Reshaping a nanobody against a bacterial cupin

The surface this nanobody covers on its target, a bacterial cupin, combines largely hydrophobic strands, loops rich in polar side chains and a short stretch of helix. Every structure and outcome here comes from computer prediction, with nothing measured at the bench.

Target sequence: MKIKNFWFQEDMVPVQLDPMMSRKVLAHSEHMMSVELTMKKGGVAKLHQHVHEQMTYIVEGVFEFEVNGIKKVVKAGDALYMEPNVIHGMRCIESGKLVDIFTPRRDDLL

Starting nanobody: DVQLVESGGGLVQAGGSLGLSCAASGTISKKYNMGWYRQAPGKQREMVATSLVGGYAAYADSAKGRFTISRDNAKNTVYLQMNSLKPEDTAVYYCNYDNPDPYIPGDDYWGQGTQVTVSS

The predicted pose of the binder on its target:
């Protein structure tokens, strides 16, 4: 299988999740994946869990995350970690973008 | 093509109890998060309780200690036991079946609602 090292935004296809939220799979390998989430003010990612370990980097905007029942406001430059199966969600306070990194790869997004 | 039917609503005296149920019918090809929401006159719809696929139950602060959500996956049915009811619990209660992961586009199903009225 040929390894792909370069992933350009013009080749990425955004998926609209609801009126306030869209995602775009960025780069991935067999074992890990990065995803960009774009949200408008008032958007909500409801509480959920998954087996995938997750790191999140806030590119722009302001969000309130809830992780394991603890709520914190995060902004551009902040980062988060969600261990496997932790209950988490968030809401968008000021429109923005974030990047999620998953391991293992989220095949359900492809 | 998932249809939700709530039952169990009605009029109850303050301090009383009421059990709601919601059965799903139609083509059910995956597991959903199941929940109860309510809307009082002049207020926005709010979450009351949610049962995630993995078994976690989340409750609004107003419901903790008084309400219990449970589900029967074999019957595609979700229940809400409401104890120690107060007049402020008066609302239309809605059943919701929701995609278990917000990063997956998919259907978000709602019932027609059932009226719960708590008299003083």
């Amino acid at each position: 299988m040929k390894i792909k090292n370069f992933w350009f935004q013009e080749d990425m296809v955004p998926v609209q999740l609801d009126p306030m939220m869209s995602r775009k799979v960025l780069a991935h390998s067999e074992h890990m994946m990065s995803v960009e989430l774009t949200m408008k003010k008032g958007g909500v990612a409801k509480l959920h869990q998954h087996v995938h370990e997750q790191m999140t980097y806030i590119v722009e905007g302001v969000f309130e995350f809830e992780v394991n029942g603890i709520k914190k406001v995060v902004k551009a430059g902040d980062a988060l970690y969600m261990e496997p199966n932790v209950i988490h969600g968030m809401r968008c306070i000021e429109s923005g973008k974030l990047v999620d990194i998953f391991t293992p790869r989220r095949d359900d997004l492809l | 093509d998932v249809q939700l039917v709530e039952s169990g609503g009605g009029l109850v005296q303050a301090g009383g109890s009421l059990g709601l149920s919601c059965a799903a019918s139609g083509t059910i090809s995956k597991k959903y998060n199941m929940g109860w929401y309510r809307q009082a006159p002049g207020k926005q719809r709010e979450m009351v309780a949610t049962s995630l696929v993995g078994g976690y139950a989340a409750y609004a602060d107003s419901a903790k200690g008084r309400f219990t959500i449970s589900r029967d996956n074999a019957k595609n049915t979700v229940y809400l036991q409401m104890n120690s009811l107060k007049p402020e619990d008066t609302a239309v209660y809605y059943c919701n079946y929701d995609n278990p992961d917000p990063y997956i586009p998919g259907d978000d199903y709602w019932g027609q609602g059932t009226q719960v009225t708590v008299s003083s």

Residues are numbered sequentially along each chain, without an antibody scheme. At the start, the binder's CDR3 lays residues 101 to 105 across the strands and nearby helix, while L52 and Y56 in its CDR2 rest against target I87. Each design mutates the best design so far and is compared with it.

Q: What does Y103->L do in CDR3?

A: Predicted binding is about the same. Leucine gives up tyrosine's hydrogen bond and packing with target D100, but keeps the backbone hydrogen bond to target R23 and the contacts with target L37, F102 and L109. Binder Y37 also gains a hydrogen bond to target K46. The hydroxyl appears dispensable, but the mutation is not kept.

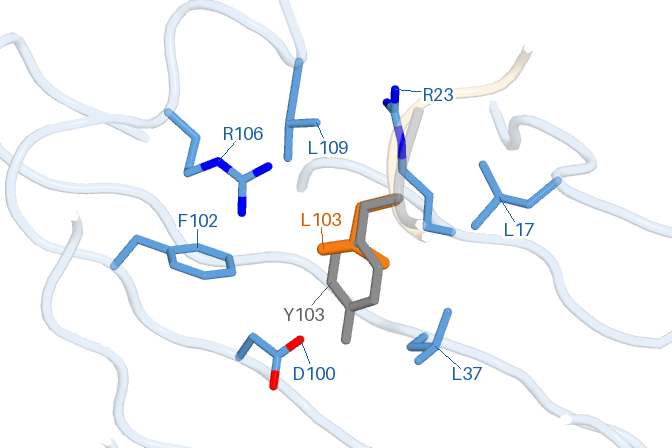
Y103->L near target R23, L37, D100 and F102, with the old side chain gray, the new one orange and target residues blue. In every panel, a dashed line is a polar contact in that particular model; a bond that most other predictions lack is treated as absent in the text.

Q: How does Y56->S fare in CDR2?

A: It is computed to be favorable. Serine still touches target I87, as tyrosine does, and adds a hydrogen bond to target Q49. Binder L52 now reaches Q49 too, and binder Y103 meets target V35, so the smaller side chain may let the surfaces settle closer. This becomes the best design so far.

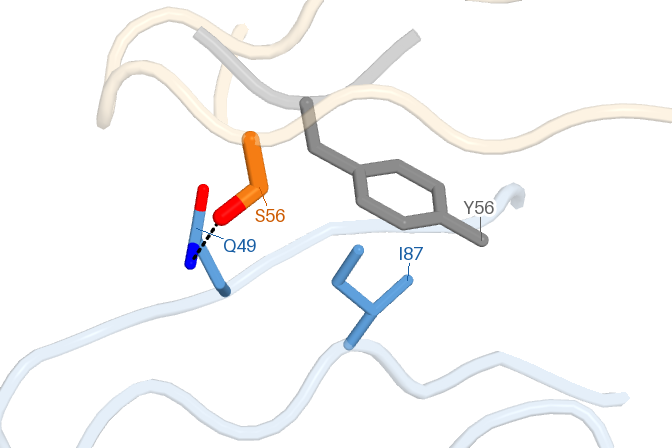
Y56->S beside target Q49 and I87.

Q: What happens with P105->Q in CDR3?

A: The design is predicted to bind far worse. Proline lies against target V15 and L17, whereas with glutamine the binder cannot be placed reliably. A flexible, polar side chain is probably a poor substitute for a rigid ring on this hydrophobic strand.

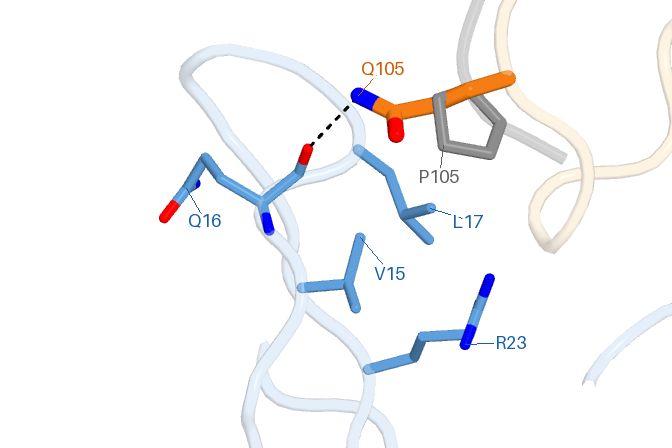
P105->Q near target V15, Q16 and L17.

Q: What about D98->N, which removes a charge from CDR3?

A: Predicted binding improves, and the mutation is carried forward. Aspartate's salt bridge with target K46 gives way to simple packing. Binder Y37, in the framework, also settles against K46, and binder T50 against target L47. An exposed salt bridge competes with water, so the broader packing may be worth more.

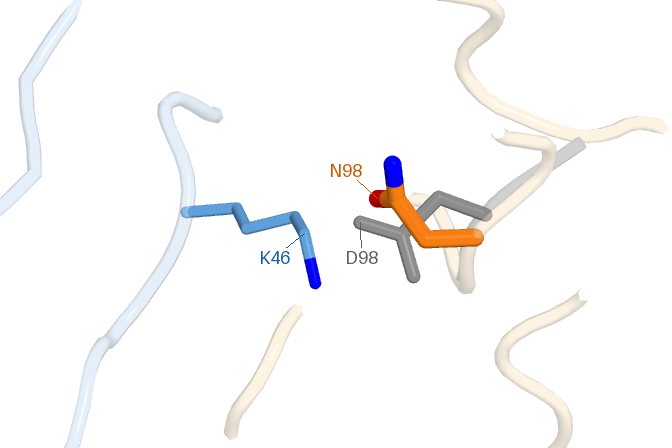
D98->N beside target K46.

Q: How does the design respond to P105->F?

A: The mutation is computed to be strongly unfavorable. Of proline's two target partners, phenylalanine keeps L17 and loses V15. Hydrophobicity alone seems insufficient here.

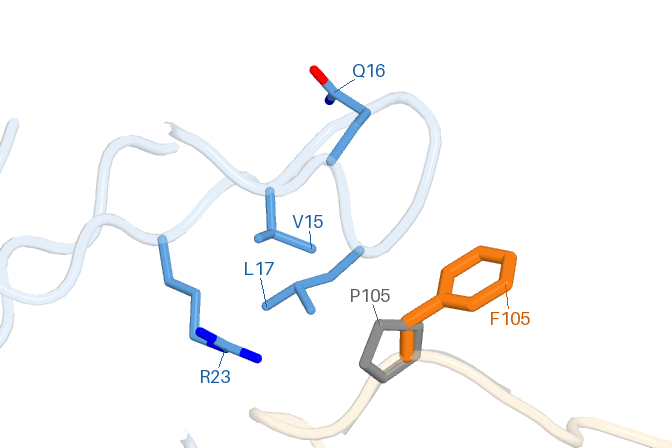
P105->F near target V15, L17 and R23.

Q: And P105->L?

A: This design is predicted to bind worse. Leucine touches both target V15 and L17, like proline, but binder T50 loses target L47 and binder D101 is no longer close to target D108. Together, the three substitutions suggest that proline contributes backbone shape as well as a compact hydrophobic surface.

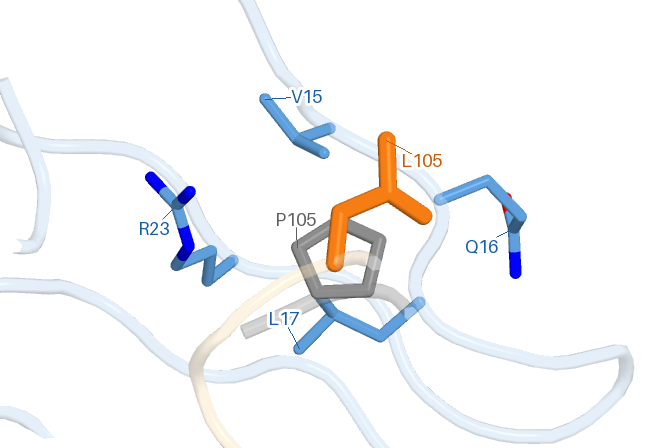
P105->L alongside target V15 and L17.

Q: What follows from D101->Y in CDR3?

A: Predicted binding is far worse. Aspartate forms a salt bridge with target R106, despite lying near the like-charged target D108, while tyrosine finds no lasting partner. Binder Y103 and I104 gain packing with target R23 and L109, respectively, and binder Y37 loses target K46. The missing charge pair probably outweighs any relief from repulsion.

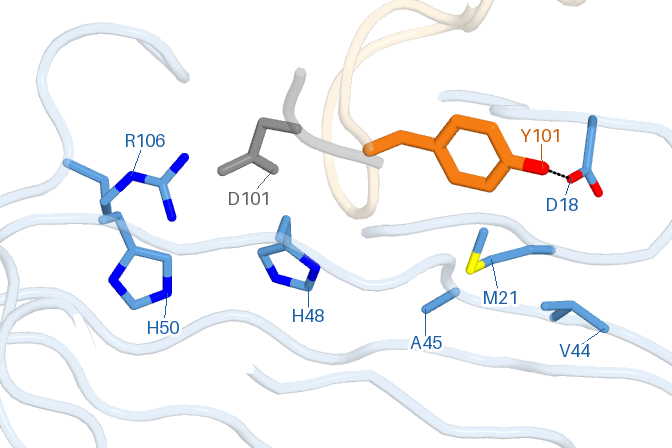
D101->Y among target H48, H50 and R106.

Q: What do P102->A + Y103->V do together?

A: The pair is computed to be highly unfavorable. Beforehand, binder P102 sits against target A45 and H48, and binder Y103 contacts target R23, V35, L37, D100, F102 and L109. Afterward, no trustworthy complex emerges. Shrinking both residues may leave the site underfilled, though their effects cannot be separated.

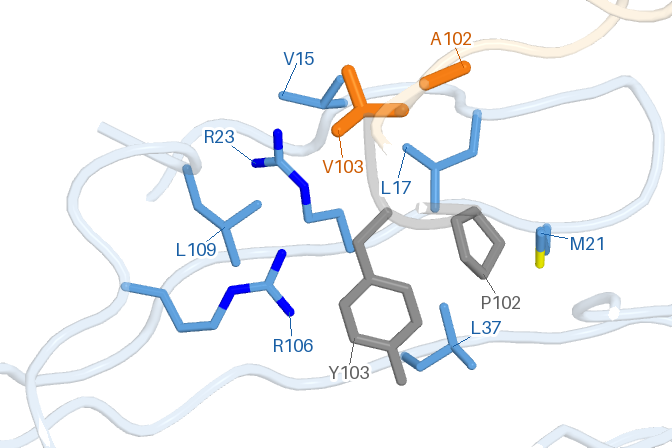
P102->A + Y103->V laid onto the earlier design's pose, near target R23, L37 and L109.

Q: How does N33->Y play out in CDR1?

A: It is predicted to bind worse. Asparagine only grazes target L47 and H48; tyrosine hydrogen bonds to the L47 backbone, and the binder shifts. Binder V53 gains target L47 and I87, and binder P100 gains target K46, but binder Y37, T50 and L52 lose target K46, L47 and H48, respectively. The new bond seems to come at the expense of the existing fit.

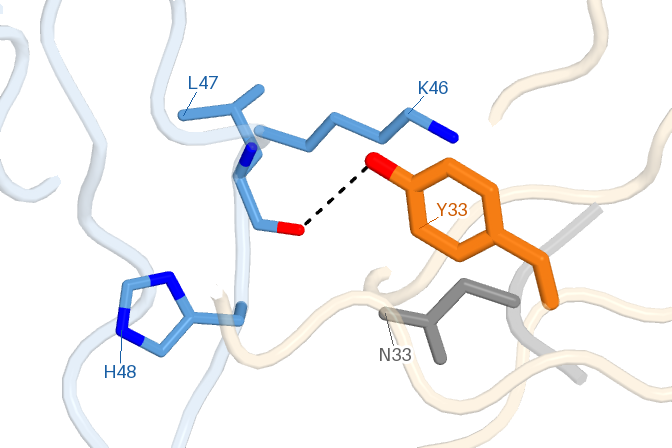
N33->Y beside target K46, L47 and H48.

Q: What is the effect of N33->L + D101->W?

A: Computed binding falls sharply, and the binder's position becomes uncertain. The mutations replace both the light contact with target L47 and H48 and the salt bridge partner of target R106. Losing that charge would fit the D101->Y result, but either mutation could contribute.

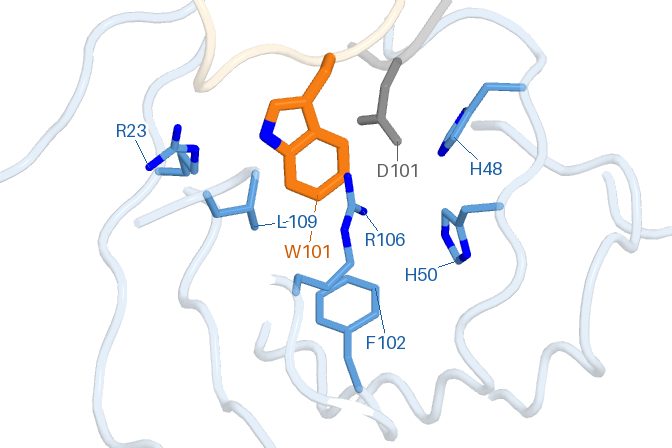
D101->W laid onto the earlier design's pose, near target H48, H50 and R106.

Q: Where does N96->Y + P102->G lead?

A: It is predicted to bind far worse, with no dependable bound arrangement. In the best design so far, binder N96 just brushes target K46, and binder P102 rests on target A45 and H48. Tyrosine might crowd the interface and glycine might loosen CDR3, but neither is tested alone.

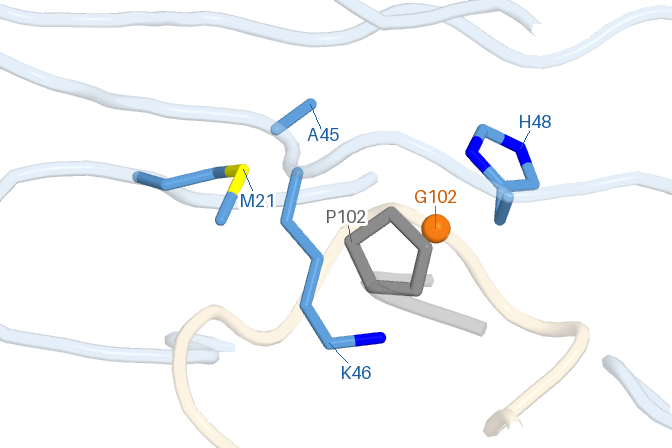
P102->G near target A45, K46 and H48.

Q: What does S56->I change?

A: It is computed to be unfavorable. Isoleucine keeps the contact with target I87 but cannot make serine's hydrogen bond to target Q49, and added packing between binder I104 and target L109 does not compensate. Since serine outperforms tyrosine too, this spot seems to suit a small polar residue.

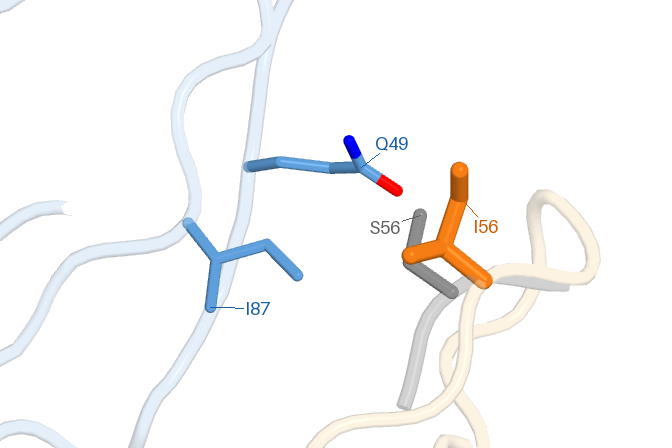
S56->I next to target Q49 and I87.

Q: How about P100->L in CDR3?

A: The design is predicted to bind much worse and has no reliable placement on the target. Proline makes only glancing contact with target H48, so contacts do not explain the loss. Its ring may help hold the loop in shape.

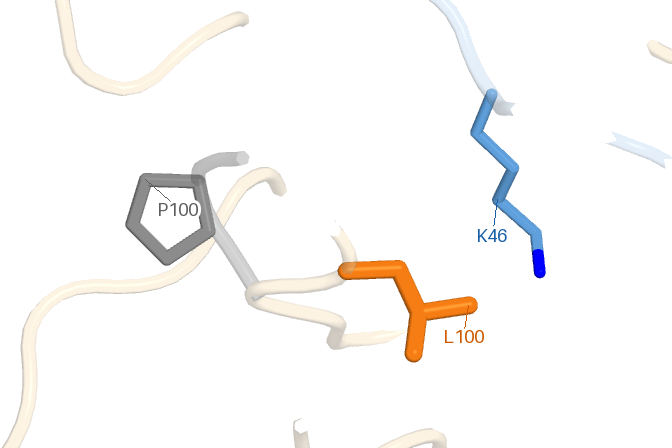
P100->L laid onto the earlier design's pose, near target K46.

Q: What comes of T50->N in CDR2?

A: The mutation is computed to be very unfavorable. Threonine leans on target L47, while asparagine makes no consistent contact, and binder Y37 and N98 both lose target K46. Threonine's methyl group probably suits the leucine better than a polar amide does.

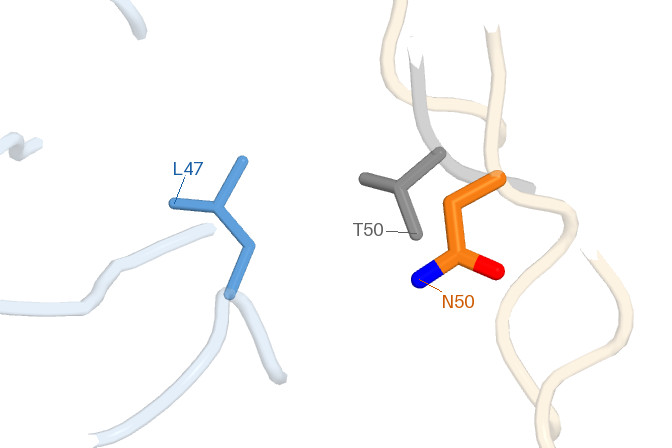
T50->N beside target L47.

Q: How does G54->Q + Y103->L turn out?

A: It is predicted to bind better and becomes the best design so far. In CDR2, glycine scarcely reaches target Q49, whereas glutamine packs against it and hydrogen bonds to its backbone. Binder L103 keeps target R23, L37, F102 and L109 but gives up V35 and D100. The neutral result for Y103->L alone hints that glutamine supplies the gain, but that test uses an earlier design, and G54->Q is not tried by itself.

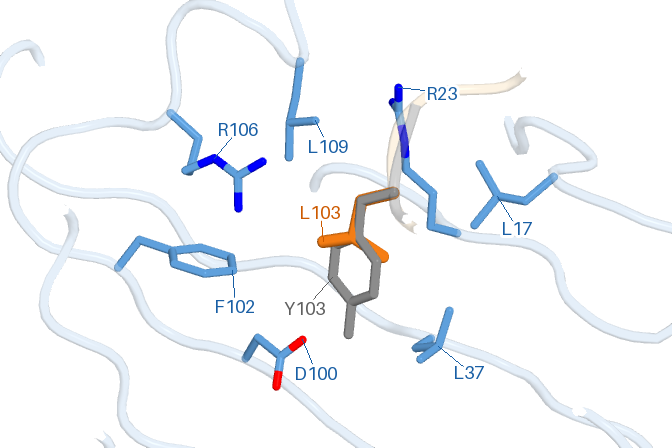
Y103->L among target R23, L37, F102 and L109.

Q: What does N33->S do?

A: It is computed to be strongly unfavorable, leaving no convincing complex. Asparagine's faint contacts with target L47 and H48 do not account for this. With both a larger and a smaller replacement doing worse, it may support the binder's own loops.

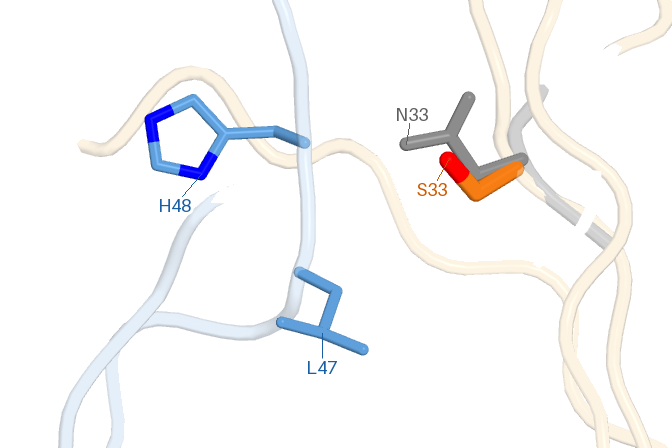
N33->S laid onto the earlier design's pose, beside target L47 and H48.

Q: What happens with I104->N in CDR3?

A: The design is predicted to bind far worse. Isoleucine lies against target D108 and L109 in the helix, and with asparagine the binder has no well-defined position. The likely cost is the hydrophobic contact with that leucine.

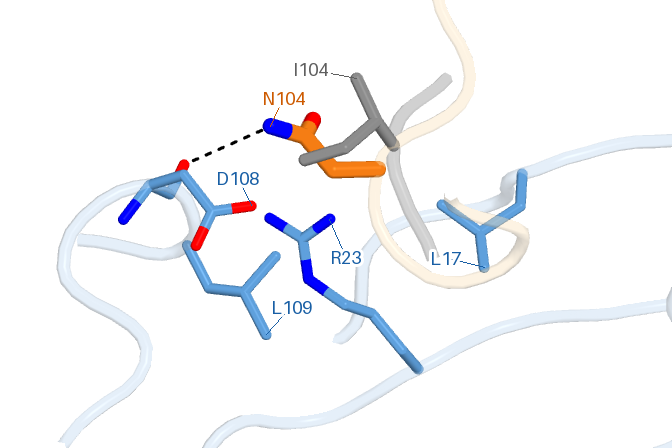
I104->N near target D108 and L109.

The best design overall carries G54->Q + Y56->S + D98->N + Y103->L. It is predicted to bind far better than the start, with a confidently modelled interface.

Final nanobody: DVQLVESGGGLVQAGGSLGLSCAASGTISKKYNMGWYRQAPGKQREMVATSLVQGSAAYADSAKGRFTISRDNAKNTVYLQMNSLKPEDTAVYYCNYNNPDPLIPGDDYWGQGTQVTVSS

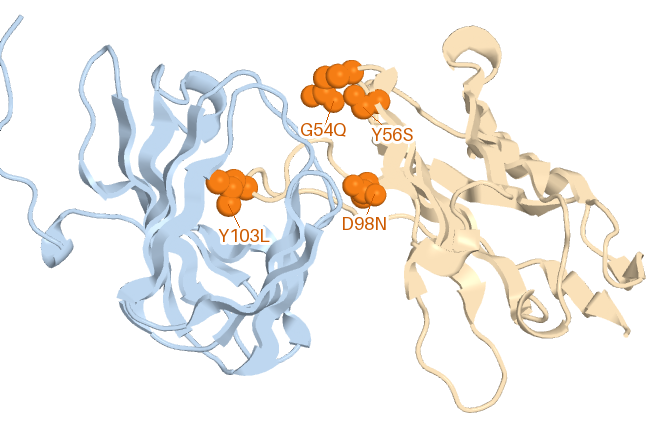
The final complex, with the target pale blue, the binder pale orange and the side chains that differ from the start as orange spheres.

The predictions favor a binder whose CDR3 presents hydrophobic side chains on a firmly shaped loop: P102 against target A45 and H48, leucine or tyrosine at 103 against target L37 and F102, I104 against target L109, and P105 against target V15 and L17. They favor a negative charge at binder 101, facing target R106, but neutral asparagine at binder 98, beside target K46. In the final design, that lysine pairs with the binder's own D108.

In CDR2, the predictions favor T50 against target L47 and hydrogen bonds to target Q49, from a small serine at 56 and possibly glutamine at 54. They argue against putting polar amides at binder 50, 104 or 105, bulky residues at 56, or aromatics at 101. They also favor leaving binder N33 and P100 in place, however little those residues touch the target.